Biochemist: What is the target, and where does the antibody meet it?

Structural biologist: It is a pentapeptide repeat-containing protein from Archangium, possibly just one domain. The site is made of loops mixing charged, polar and hydrophobic side chains. All structures and binding effects here are computed, not measured.

Biochemist: The target sequence is: MSQDSCLCEANLENADLRDARLEGANFRDANLERVQFERANLTNACFDHANLERATFHEANLYRVKGLTMPAPETPQE

The starting antibody Fv is: VH: EVQLVESGGGLVKPGGSLRLSCAASGFTLDDYNIHWVRQAPGKGLEWVSSIYGDGDSAYYADSVKGRFTISRDNSGNSLFLQMNSLRVEDTAVYYCAREEALLENGTVSNLLINWGQGTLVTVSS VL: QSVLTQTPSASGTPGQRVTISCSGSRSNIGRHSVYWFQQFPGAAPQLLIYRDDNRRSGVPARFSGSKSDTSASLAISGLRSEDEAHYYCAARDGNGKSWVFGGGTKVTVL

How is it positioned?

Structural biologist: I mark its heavy and light chains HC and LC, numbering each sequentially; unprefixed residues are the target's. HC CDR-H3 follows the target backbone from A50 to F57 and at T69. CDR-H1 and CDR-H2 approach D29 and H49, while the LC faces E13, E33, E53 and R54.

Biochemist: What does HC Y52->F + HC N110->S do?

Structural biologist: It ranks worse. HC N110, in CDR-H3, hydrogen-bonds to the backbone of A50, L52 and E53, whereas the shorter serine bonds only with E53, a plausible cost. HC 52, in CDR-H2, only grazes D29 and H49 either way.

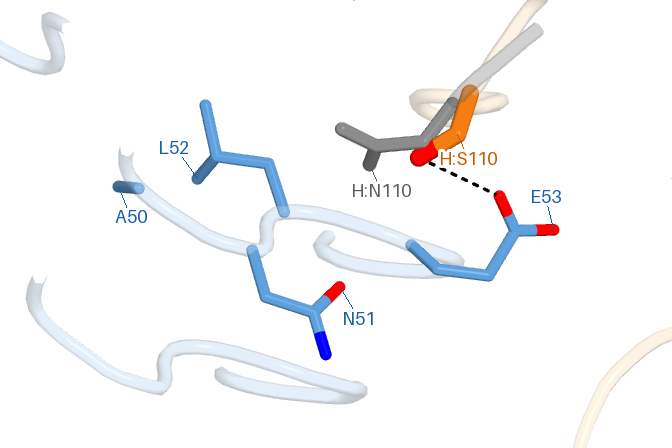
HC N110->S near target A50, L52 and E53, with the old side chain gray, the new one orange and the target blue. The close-ups each come from a single predicted structure, whose polar contacts are dashed; the text counts only contacts that most of the models share.

Biochemist: And HC A101->D + HC N110->R?

Structural biologist: That ranks far worse, with no reliable placement on the target. Both positions are in CDR-H3, where HC A101 pairs with T69's backbone. Charge or bulk against the target's main chain may be the problem, but new contacts cannot be read.

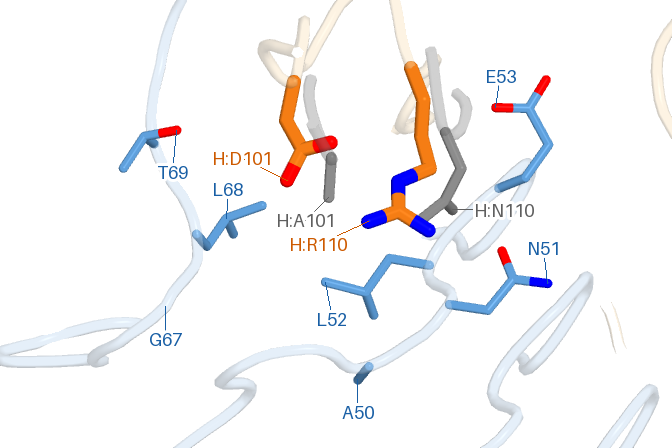
HC A101->D + HC N110->R with target A50 to E53 and G67 to T69.

Biochemist: What about HC Y52->S + HC D54->S in CDR-H2?

Structural biologist: This variant ranks better and becomes the parent sequence. Both old residues make only glancing contact. Now HC S52 rests against H49 and HC S54 hydrogen-bonds to R28, although some hydrogen bonds elsewhere disappear. Smaller side chains may let the loop settle, and removing aspartate may ease repulsion from D29.

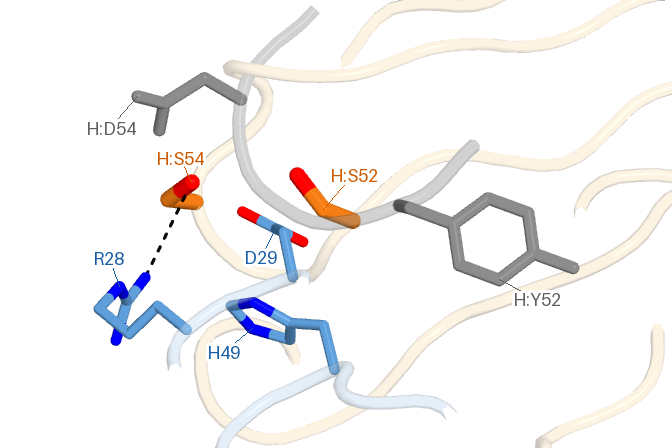
HC Y52->S + HC D54->S beside target R28, D29 and H49.

Biochemist: How does HC Y32->F + HC N33->S fare in CDR-H1?

Structural biologist: It is predicted to bind better, so it is the new parent sequence. HC N33's hydrogen bond and packing with H49 give way to light contact with D48 and H49, and HC 32 stays marginal. The contacts don't explain the gain.

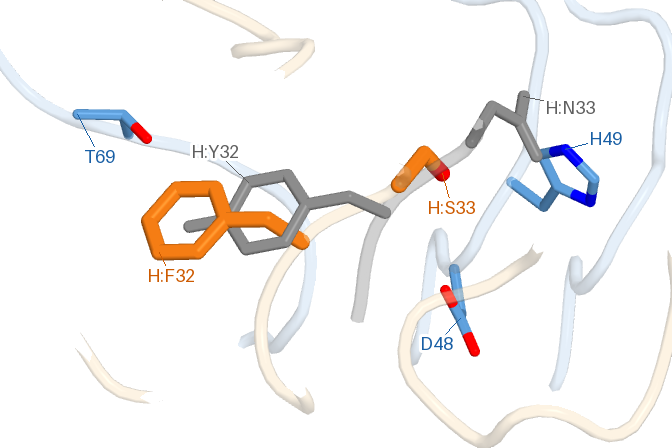
HC Y32->F + HC N33->S near target D48, H49 and T69.

Biochemist: And HC E100->I + HC A101->I in CDR-H3?

Structural biologist: The pair ranks far worse. HC 100 still lies against T69. HC I101 keeps alanine's contacts with L68 and T69 and adds L52, but HC T107 loses T56. The branched side chain may wedge the loop out of position.

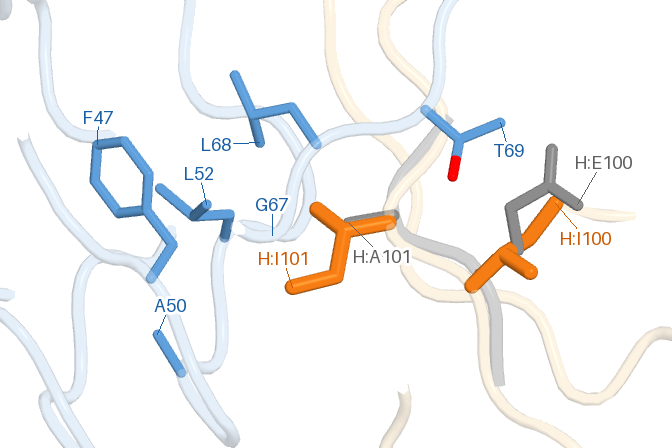
HC E100->I + HC A101->I with target L52, L68 and T69.

Biochemist: What if it is HC A101->I + LC K97->R?

Structural biologist: Again it ranks far worse. LC 97, in CDR-L3, goes from no lasting contact to a salt bridge with E9. HC I101 once more reaches L52 while HC T107 loses T56. The shared isoleucine is the likely cause, though it never appears alone.

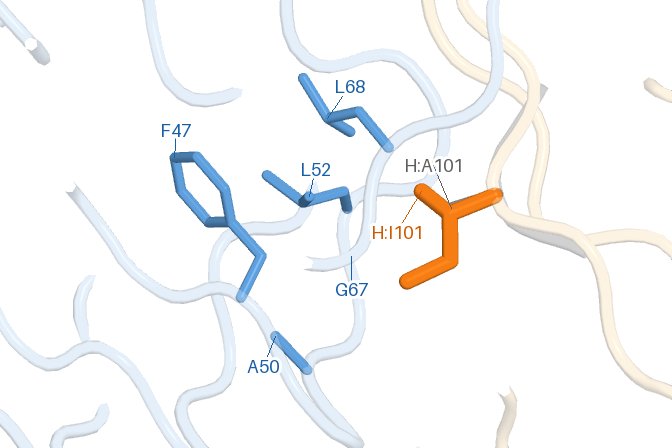
HC A101->I among target F47, L52 and L68.

Biochemist: How about HC A101->G + HC T107->V?

Structural biologist: Predicted binding is worse. Glycine keeps the backbone bond to T69 but has no methyl to touch L68. Valine, further along CDR-H3, retains R54 but loses T56. Alanine may be just the size for HC 101, though either mutation could be responsible.

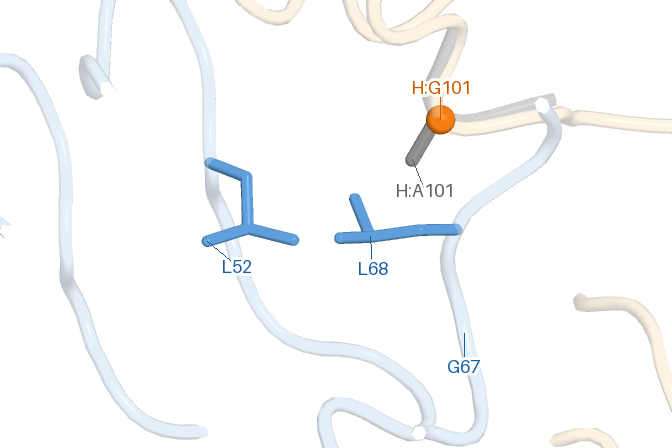
HC A101->G near target L52, G67 and L68.

Biochemist: What happens with HC F32->S + LC R51->Y?

Structural biologist: It ranks far worse. HC 32 loses its faint touch on T69. In CDR-L2, tyrosine removes a positive charge beside R54 and lies against E53 and R54, which sounds favorable. But HC T107 loses R54 and T56, and HC V108 its backbone bond to R54, so the ring may displace CDR-H3.

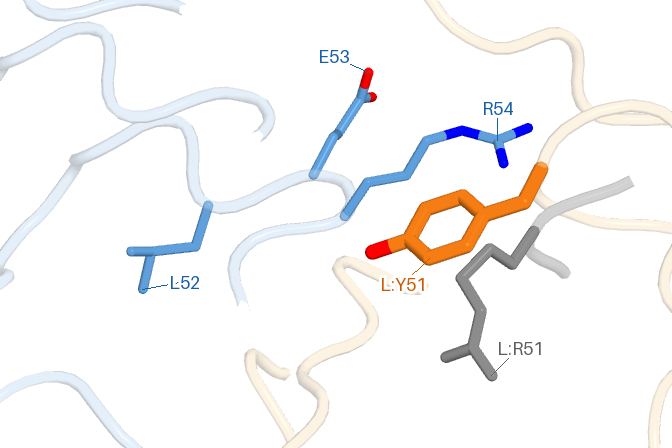
LC R51->Y beside target E53 and R54.

Biochemist: And HC I34->M + HC N105->D?

Structural biologist: It ranks about the same, and the parent sequence stays. HC 34, in CDR-H1, has no persistent target contact either way. HC 105, in CDR-H3, goes from brushing H58 to a backbone hydrogen bond with it, without evident benefit.

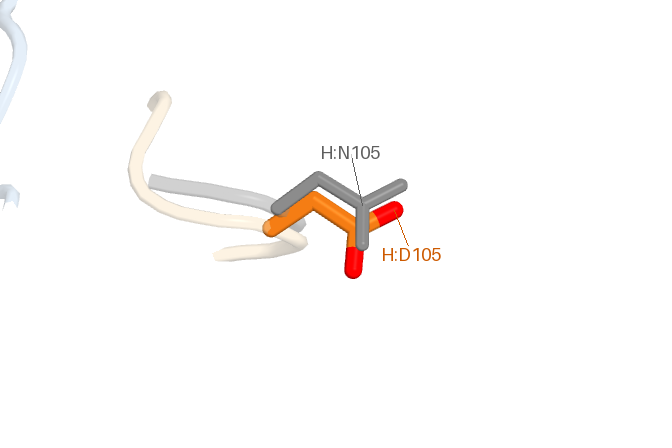
HC N105->D, with no target residue close enough to be drawn.

Biochemist: What of HC L102->F + HC L103->V in CDR-H3?

Structural biologist: This one is predicted to bind worse. Phenylalanine adds P71 to the existing T69 contact. HC L103 spans the hydrophobic F57, L68 and M70, and valine no longer reaches F57, which may outweigh that addition.

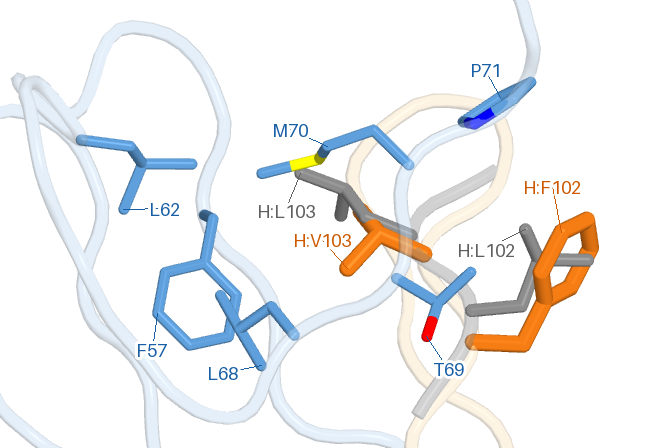
HC L102->F + HC L103->V with target F57, L68, T69, M70 and P71.

Biochemist: How does HC S57->T + LC S33->K compare?

Structural biologist: It ranks far worse, and no dependable complex emerges. In the parent sequence, HC S57 of CDR-H2 hydrogen-bonds to D29 and H49, and LC S33 of CDR-L1 to E53 and R54. Lysine could crowd that spot or repel R54, but this is conjecture.

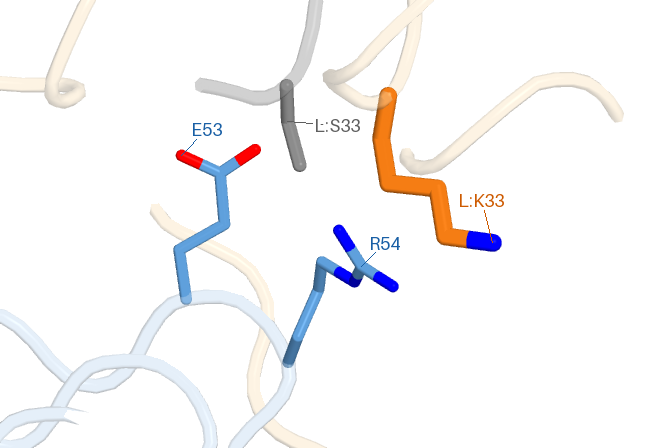
LC S33->K beside target E53 and R54.

Biochemist: And HC L29->F + HC V108->A?

Structural biologist: This ranks better and takes over as the parent sequence. In CDR-H3, alanine gives up valine's contacts with F57 and L68 but keeps L52 and the backbone bonds to R54 and A55. HC 29, in CDR-H1, stays off the interface. Less crowding or a better-supported CDR-H1 could help; the contacts don't settle it.

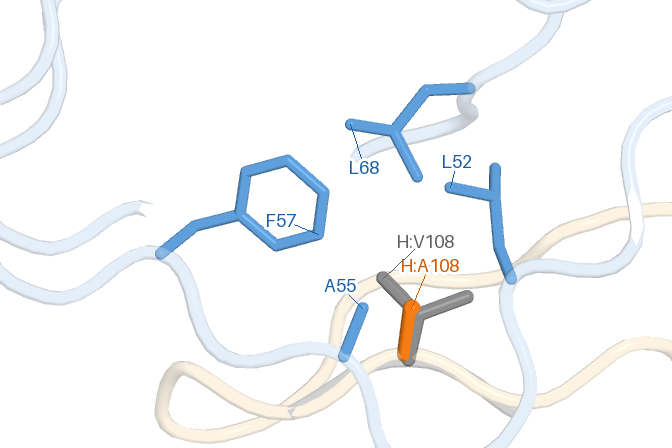
HC V108->A among target L52, A55, F57 and L68.

Biochemist: What does HC T107->I + LC R31->V give?

Structural biologist: Predicted binding is far worse. Isoleucine, like valine, keeps R54 and loses T56, suggesting that threonine's hydroxyl suits this polar surface. In CDR-L1, LC 31 keeps its backbone bond to R34 but forfeits the salt bridge with E13. Hydrogen bonds to D48, H49 and N51 also go.

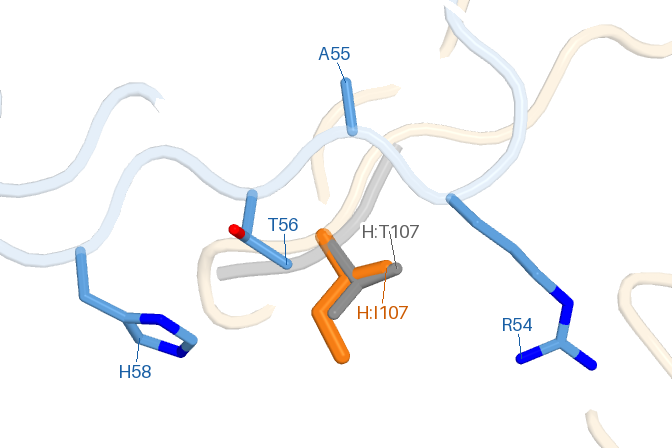
HC T107->I near target R54, T56 and H58.

Biochemist: And HC S50->R + LC S33->Y?

Structural biologist: It ranks far worse, with no trustworthy binding position. The serines being replaced hydrogen-bond to H49, from HC 50 in CDR-H2, and to E53 and R54, from LC 33. Much larger side chains probably lack room at one or both.

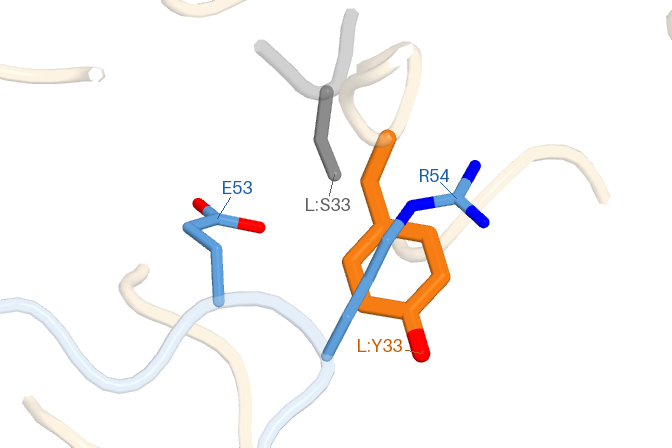
LC S33->Y next to target E53 and R54.

Biochemist: What about HC S57->L + HC S109->G?

Structural biologist: The variant ranks far worse. Leucine touches D29 but cannot make serine's hydrogen bonds to D29 and H49, and HC S54 loses the bond it now has to D48. HC 109 only skims L52 and E53 either way, although glycine could loosen CDR-H3.

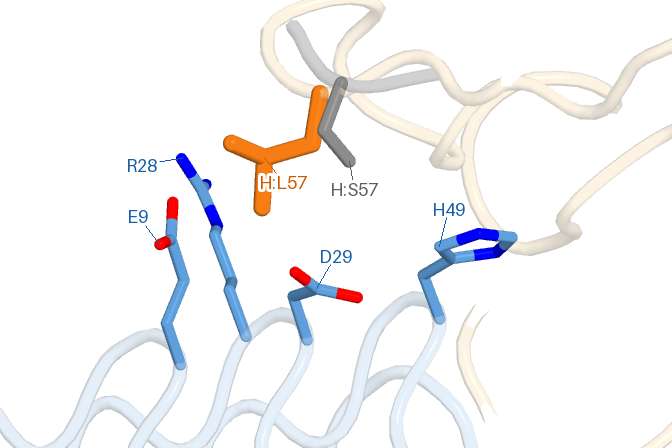
HC S57->L near target R28, D29 and H49.

Biochemist: How does HC Y59->Q + HC L103->D do?

Structural biologist: It is predicted to bind worse. HC Y59, in CDR-H2, covers D29 and H49 and hydrogen-bonds to D29, whereas glutamine only brushes H49. HC D103 keeps leucine's contacts but places a charge against F57, L68 and M70, which is probably costly.

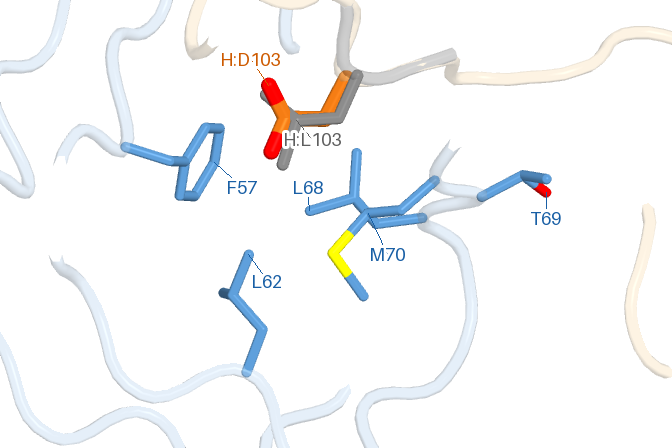
HC L103->D facing target F57, L68 and M70.

Biochemist: And HC G106->T + HC N110->M?

Structural biologist: That ranks far worse. Threonine keeps the CDR-H3 backbone bond to F57 and adds contact with H58. Methionine sits against L52 and E53 but lacks asparagine's amide, so the side-chain bonds to the target backbone vanish. That loss is a likely contributor, as with serine there.

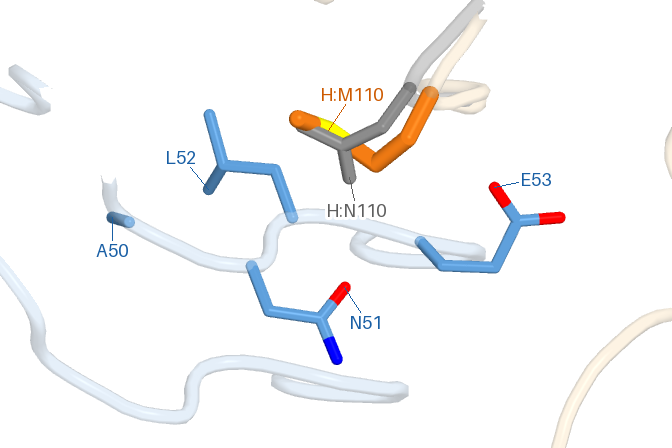
HC N110->M with target A50, L52 and E53.

Biochemist: Which design is best overall?

Structural biologist: The one carrying HC L29->F + HC Y32->F + HC N33->S + HC Y52->S + HC D54->S + HC V108->A. It ranks far better than the start, with a confidently predicted interface. Its sequence is: VH: EVQLVESGGGLVKPGGSLRLSCAASGFTFDDFSIHWVRQAPGKGLEWVSSISGSGDSAYYADSVKGRFTISRDNSGNSLFLQMNSLRVEDTAVYYCAREEALLENGTASNLLINWGQGTLVTVSS VL: QSVLTQTPSASGTPGQRVTISCSGSRSNIGRHSVYWFQQFPGAAPQLLIYRDDNRRSGVPARFSGSKSDTSASLAISGLRSEDEAHYYCAARDGNGKSWVFGGGTKVTVL

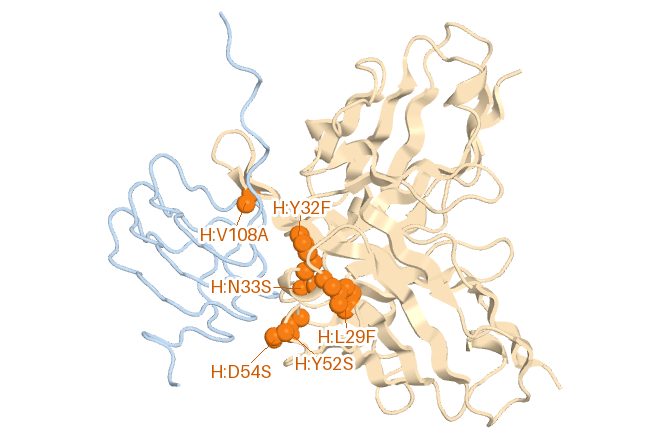
The final complex, target pale blue and binder pale orange, with side chains that differ from the start as orange spheres.

Biochemist: So what does this target want from a binder?

Structural biologist: Mutations came in pairs, so single-position preferences are inferences. The predictions favor a CDR-H3 that pairs with the target backbone at R54, A55, F57 and T69. They favor alanine at HC 101 and HC 108, a full-length hydrophobic leucine at HC 103, threonine at HC 107 against T56, and asparagine at HC 110 for the backbone of A50, L52 and E53.

Around D29, D48 and H49, they favor small hydroxyl side chains at HC 50, 52, 54 and 57, alongside HC Y59. On the LC, the best design keeps LC S33 bonded to E53 and R54, with salt bridges from LC R31 to E13 and LC D52 to R54.

They argue against bulk at HC 101 or LC 33, shortening or charging HC 103, and swapping hydrogen-bonding side chains for hydrophobic ones. An added contact is a poor guide when it comes with CDR-H3 slipping from R54 or T56.